# Minibinder variants against the LytS GAF domain

A histidine near the end of the first helix was the most distinctive residue of this site on the GAF domain of sensor protein LytS, from Streptococcus agalactiae serotype III. Its ring offered both a flat surface and hydrogen-bonding atoms beside a patch of aliphatic side chains.

Target sequence: LTPQSARSVCEIIKRHTNFDAVGLTDRSNVLAHIGVGHDHHIAGQPVKTDLSKSVIFDGEPRIAQDKAAISCPDHNCQLNSAIVVPLKINDKTVGALKMYFAGDKTMSEVEENLVLGLAQIFSGQ

Starting minibinder, 93 residues: STDSAVIENPDVRISVVLGRDDNVYFFLMFIHNLKGELLMFPLMVYIVAEYVRKERNKVREKIKKMVEKRIRKAGIPDKELREALEFVNRVFS

Predicted starting complex, target first:
Amino acid sequence: LTPQSARSVCEIIKRHTNFDAVGLTDRSNVLAHIGVGHDHHIAGQPVKTDLSKSVIFDGEPRIAQDKAAISCPDHNCQLNSAIVVPLKINDKTVGALKMYFAGDKTMSEVEENLVLGLAQIFSGQ
Amino acid sequence: STDSAVIENPDVRISVVLGRDDNVYFFLMFIHNLKGELLMFPLMVYIVAEYVRKERNKVREKIKKMVEKRIRKAGIPDKELREALEFVNRVFS
């Protein structure tokens, strides 16, 4: 996955949703981050949050409902909730897609249920 | 490059996007209600481009099944489902 394609995916998702930030990583590094937090989620740098690392490690999606659950090391991070889903090729995790709210927005019960009922991100080969 | 379409009726809007570069294809589908709110988590499919070149028909049919499942779960009429499936047929022809 190229950084250009990662940015394009993040931009399209952000445009069609009310998320304040959308990011993509491979197993180790940020590929793209659009929106809030772009100043400390930078393409080419390592994945920073324990939330994303956990999703990459076990291949299970996660929802964080507060800053503590996101575990962003930047003290000034304005992101308050997140949905992180693994990107899989043939059942192997190759990265993560991250979607965030900032400020006083929170994940609703409907949004939480949507994540838990997600269709798997499919990729071949 | 990208291909996209919007399929809508008085109750819903379906947005479908296929994008690609030399290494990857990505297919996205968003279903919004009248208020512009998502009805469900978007369909997001990510595919190695070499696999699409080798297995185009298999990729097309798998994506059509995912699209159909989502659209039927949303209770959207068959007319809009057919239009969405026709988009998938065109972009993976």

All structures and binding changes here came from a computational model of the interface, and none was measured. Each candidate was built on the baseline, the best design at that point, and ranked against it. Mutations always refer to the binder.

## The target's first helix

The first candidate was V17Y, in strand 2. Relative to the starting design, its predicted affinity was raised. The valine had touched only target I12, whereas the tyrosine kept that contact, lay against target H16 and formed a hydrogen bond with it. A longer side chain with a polar tip probably suited this meeting of aliphatic and polar surfaces. The candidate became the baseline.

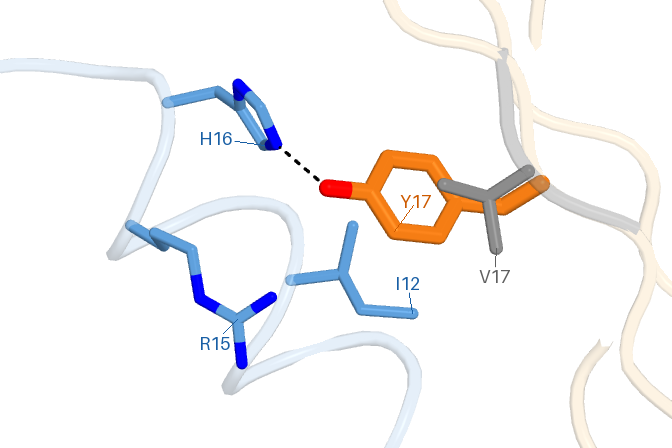
V17Y beside target I12, R15 and H16, with the old side chain in gray, the new one in orange and target residues in blue. Here and below, any dashes link polar atoms that lie close in one sampled model; the description keeps to bonds found in a majority of the models.

The predicted effect of F30D, in strand 3, was a large reduction in target engagement. The phenylalanine had covered target I12, I13 and H16, and the aspartate variant could not be placed reliably. The likely cost was losing a broad nonpolar surface and bringing a charge up to two isoleucines. The baseline kept F30.

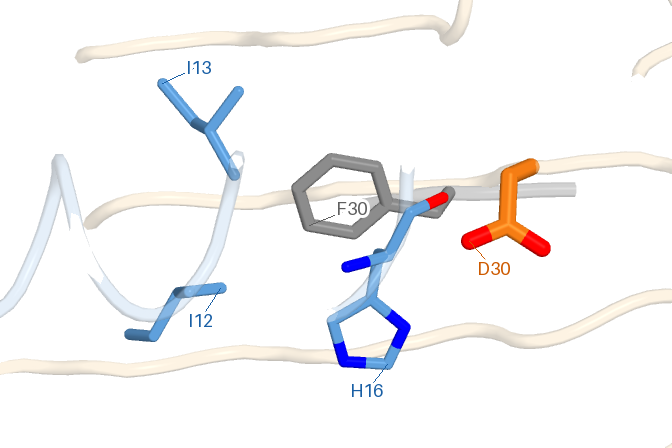
F30D with target I12, I13 and H16.

## The two ends of the target chain

The D21S/F41H variant was predicted to bind worse and was set aside. Binder D21, in strand 2, had hydrogen-bonded to target T2 and S5, while the shorter serine only grazed S5. At loop position 41, histidine retained the phenylalanine's contacts with target L114 and G117 and added a hydrogen bond to the backbone of target N113. The lost aspartate bonds were a plausible cause, but the pose shifted and neither mutation was tested alone.

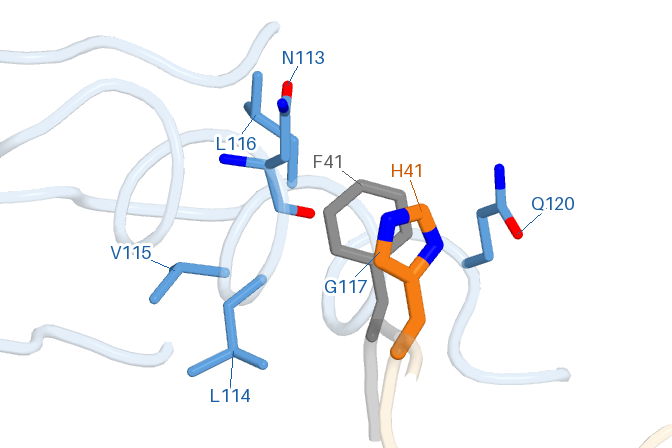
F41H beside target N113 through G117 and Q120.

In silico, P10S/Y46L left affinity about the same, and the baseline stood. Loop position 10 had no consistent target contact with either residue. In strand 4, leucine kept the tyrosine's contact with target I121 and its backbone hydrogen bond to F122, but lost the contact with target L1 and the backbone bond to Q120. The tyrosine therefore seemed dispensable.

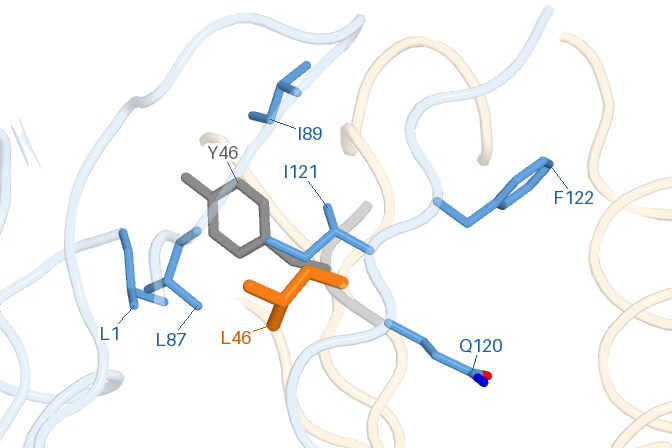
Y46L among target L1, L87, I89, Q120, I121 and F122.

D21Q/V48T, when placed in the baseline, left predicted binding about where it was and was not retained. In a shifted pose, glutamine replaced the aspartate's interactions with hydrogen bonds to target S8 and the backbone of S5. Threonine in strand 4 gave up the valine's contact with target S123. Unlike serine, glutamine may have been long enough to find other polar partners.

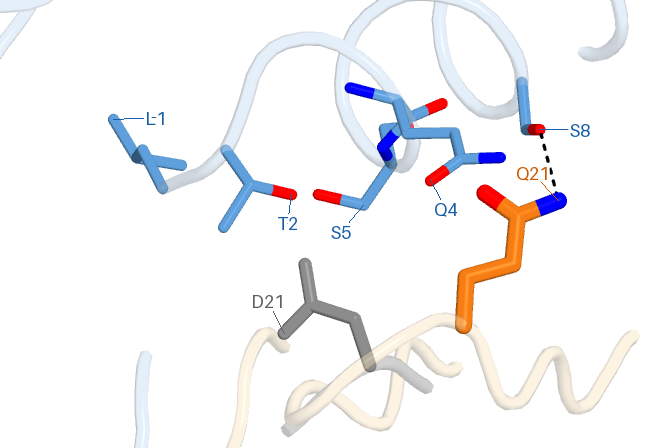
D21Q near target L1, T2, Q4, S5 and S8.

Next came I47E/K58H. Predicted affinity was neither clearly raised nor lowered, so the baseline was unchanged. Binder I47, in strand 4, had rested on target F122, whereas glutamate only skimmed target S123, G124 and Q125. In helix 2, histidine brushed target Q125 where lysine had made no lasting contact. New packing of binder M44 and Y46 against target F122 may have made up for the lost isoleucine.

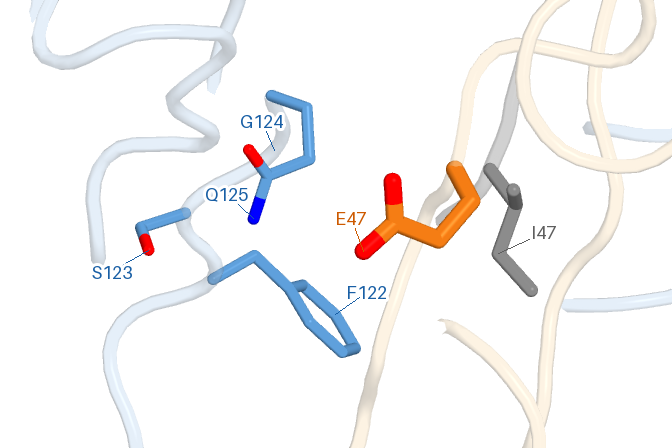
I47E alongside target F122 through Q125.

## Binder strand 4 and the loop before it

The computed effect of F41P/Y46F was improved target engagement, and both mutations entered the baseline. Proline touched target N113 and L114, where the old ring had touched L114 and G117. Binder Y46 had contacted target L1 and I121, with backbone hydrogen bonds to Q120 and F122; phenylalanine instead settled against target V9 and L87. Removing the hydroxyl may have let the ring occupy a more nonpolar spot, and proline may have stiffened the loop, but their contributions could not be separated.

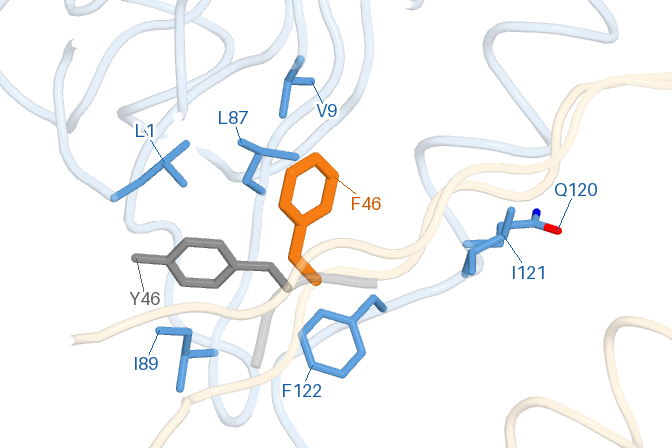
Y46F among target L1, V9, L87, I89 and Q120 through F122.

The I47V variant was predicted to bind slightly worse, so I47 stayed. Both side chains lay against target F122. Nearby, binder P41 lost target N113, and binder P42 exchanged target L114 for L118. Valine, one carbon smaller, may have covered the aromatic ring less fully, although the earlier tolerance of I47E/K58H argued against a strict packing requirement.

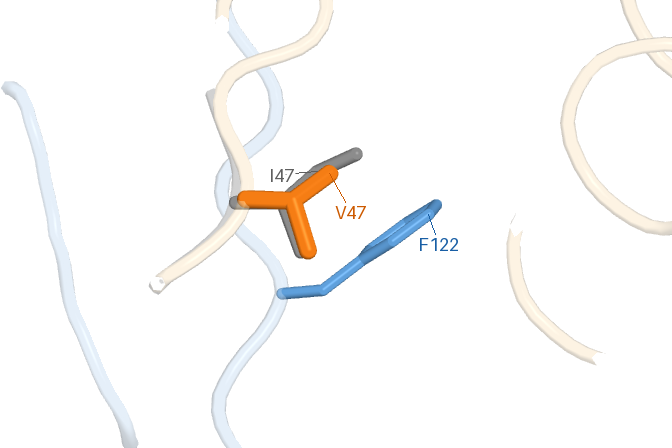
I47V next to target F122.

In silico, V48D raised affinity, and it was carried forward. The valine had been in marginal contact with target I89 and F122, and the aspartate was just as loosely associated with target I89 and N90. A charged group may have suited this peripheral position, but the contacts did not explain the gain.

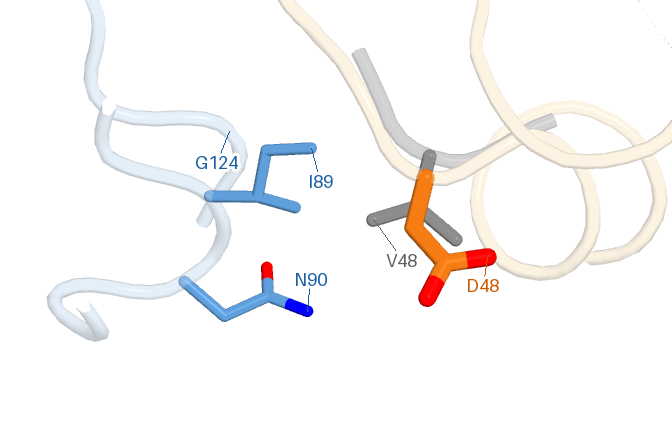
V48D with target I89, N90 and G124.

## The nonpolar face and its rim

V24M/M44L, when placed in the baseline, shifted predicted binding unfavorably and was dropped. In strand 3, valine had bridged target L1 and I89, while methionine touched only L1. At position 44 in strand 4, leucine kept target I13 and L118, lost L97 and gained backbone hydrogen bonds to G117 and A119. Both mutations preserved nonpolar character, which suggested a problem of shape at one or both positions.

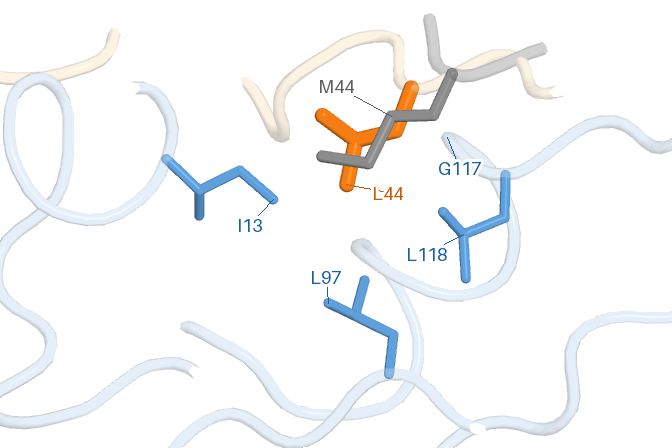
M44L among target I13, L97, G117 and L118.

The next candidate was L28M/P42V. Its predicted affinity was about level with the baseline, and it was not adopted. Methionine in strand 3 kept the leucine's contact with target I12 and also reached V9. Valine in the loop sat against target L114, which the proline had only grazed, but binder P41 lost its own contact there. Contact at that spot seemed to have passed from one residue to its neighbor.

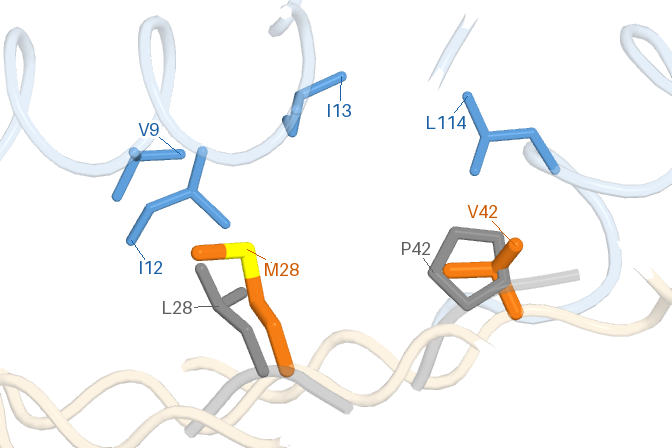
L28M/P42V with target V9, I12, I13 and L114.

With K62T, in helix 2, modelled target engagement was comparable to the baseline, which kept K62. The lysine had no stable partner on the target, whereas threonine met target I121. This added contact apparently contributed little.

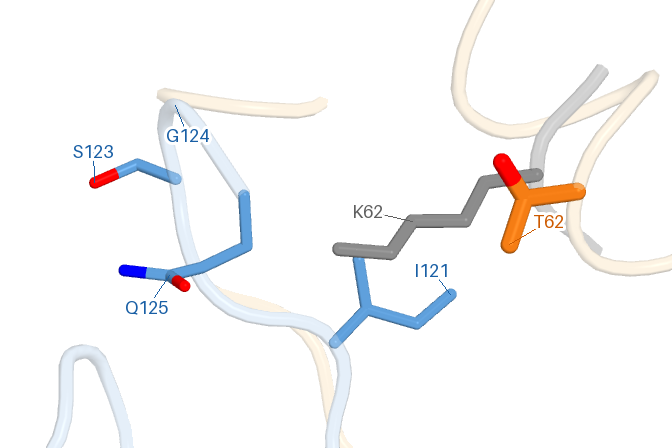
K62T near target I121, S123, G124 and Q125.

The F30E variant was predicted to bind far worse and was discarded. The ring's contacts with target I12, I13 and H16 disappeared, leaving glutamate in faint contact with target L114. The pose also moved, separating binder Y17 from target I12 and breaking the hydrogen bonds from binder D21 to target T2. Together with F30D, this suggested that the patch accommodated an acidic side chain poorly at either length.

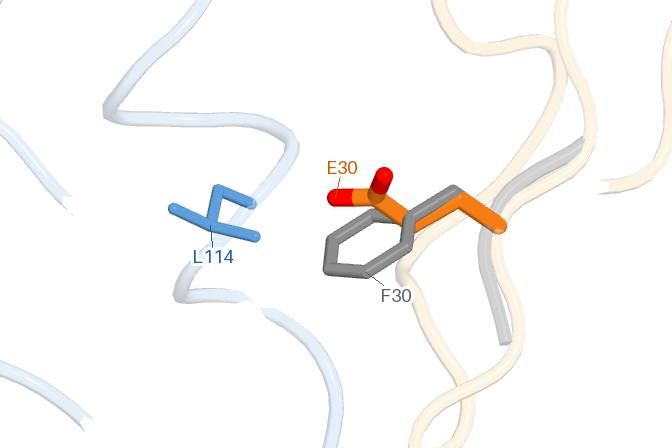
F30E near target L114, with the old binder superimposed on the new pose.

## Binder strand 2 and the surroundings of target H16

In silico, R20N/D21S lowered affinity, and neither mutation was kept. Arginine had lightly touched target S5, and asparagine made no consistent contact. Serine again lacked the aspartate's hydrogen bonds to target T2 and S5. This fitted a need for polar reach at binder position 21, though R20N could have shared the cost.

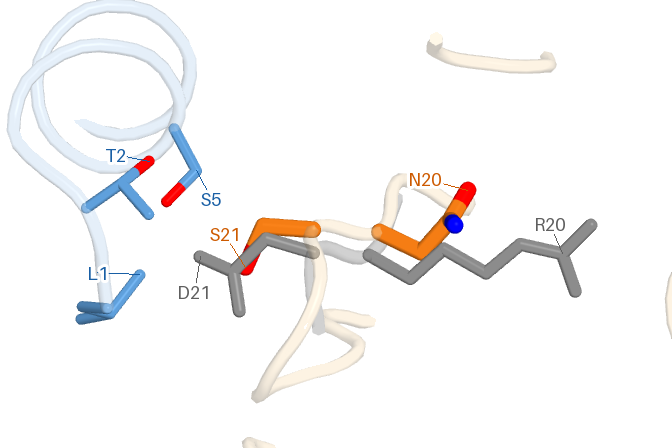
R20N/D21S beside target L1, T2 and S5.

Y17L/R20L, when placed in the baseline, caused a large unfavorable shift in predicted binding and was set aside. Binder L17 still touched target I12 but lost both the packing and the hydrogen bond to H16, while binder L20 had no regular partner. The pose changed, and binder D21 lost its hold on target T2. As with the original valine, an aliphatic residue at position 17 seemed unable to engage the histidine.

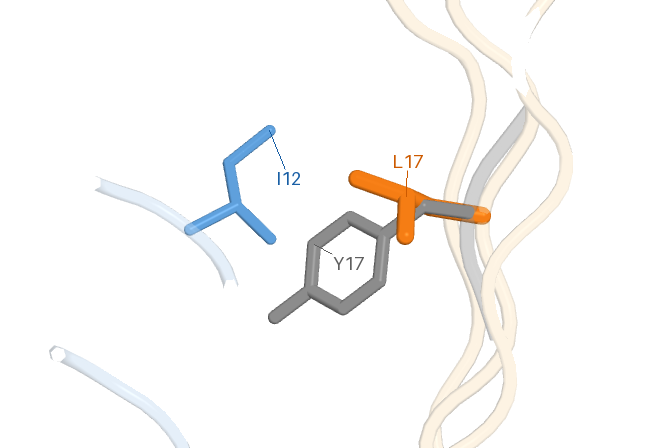
Y17L beside target I12, with the old binder superimposed on the new pose.

R20L was then tested alone. Predicted affinity was lowered, and the baseline kept R20. Both arginine and leucine only brushed target S5, so direct contacts did not account for the loss. The drop was smaller than for Y17L/R20L, implying that Y17L had added a cost of its own.

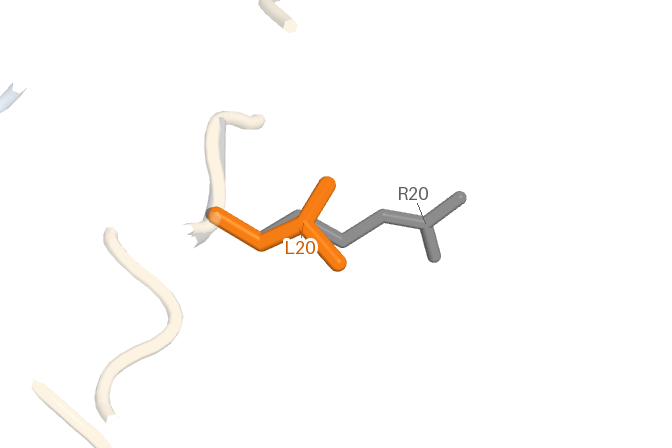
R20L, with no target residue near enough to be drawn.

For H32Q/M44L, computed target engagement was comparable to the baseline, and the pair was not retained. In strand 3, glutamine preserved the histidine's hydrogen bond to the backbone of target H16 and replaced ring packing with a hydrogen bond to that side chain. Binder L44 kept target L118 but lost I13 and L97. Its tolerance here pointed toward V24M as the liability in V24M/M44L, although H32Q might have masked a cost.

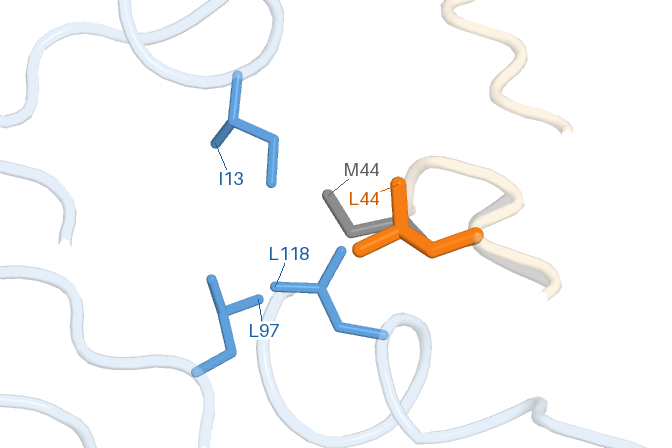
M44L with target I13, L97 and L118.

## The interface as a whole

The top-ranked design carried V17Y/F41P/Y46F/V48D. It was predicted to bind far better than the start, and its interface was modelled with confidence.

Final sequence: STDSAVIENPDVRISVYLGRDDNVYFFLMFIHNLKGELLMPPLMVFIDAEYVRKERNKVREKIKKMVEKRIRKAGIPDKELREALEFVNRVFS

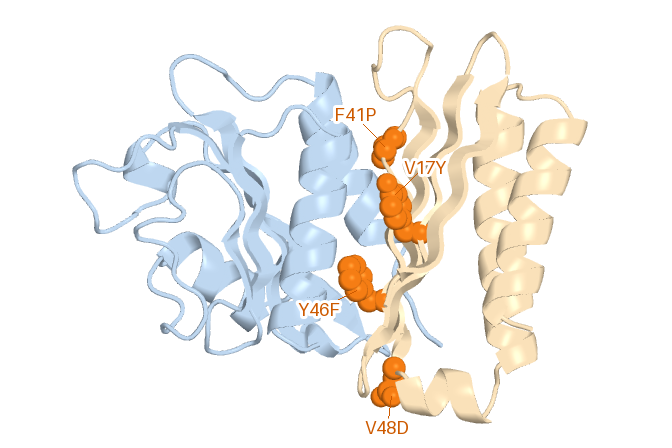
The final complex, with the target in pale blue, the binder in pale orange and side chains that differ from the start as orange spheres.

The predictions favored a binder sheet that covered the target's first helix with nonpolar side chains and made hydrogen bonds at both ends. Binder F30 supplied a broad ring against target I12, I13 and H16, while binder Y17 combined packing with a hydrogen bond to that histidine. At the other end, binder position 21 appeared to need a polar residue with enough reach, either aspartate or, in one paired candidate, glutamine. Histidine and glutamine likewise both seemed to serve at binder position 32.

Nonpolar coverage continued through binder V24, F26, L28, M44 and F46, which together reached target L1, V9, I12, I13, L87, I89, L97 and L118. The model preferred binder P41 and F46 as a pair, I47 slightly over valine, and R20 and D48 for reasons the contacts left unclear.

The predictions argued most strongly against an acidic residue at binder position 30 and against replacing both Y17 and R20 with leucine. They also disfavored R20L alone, V24M/M44L and both candidates containing D21S.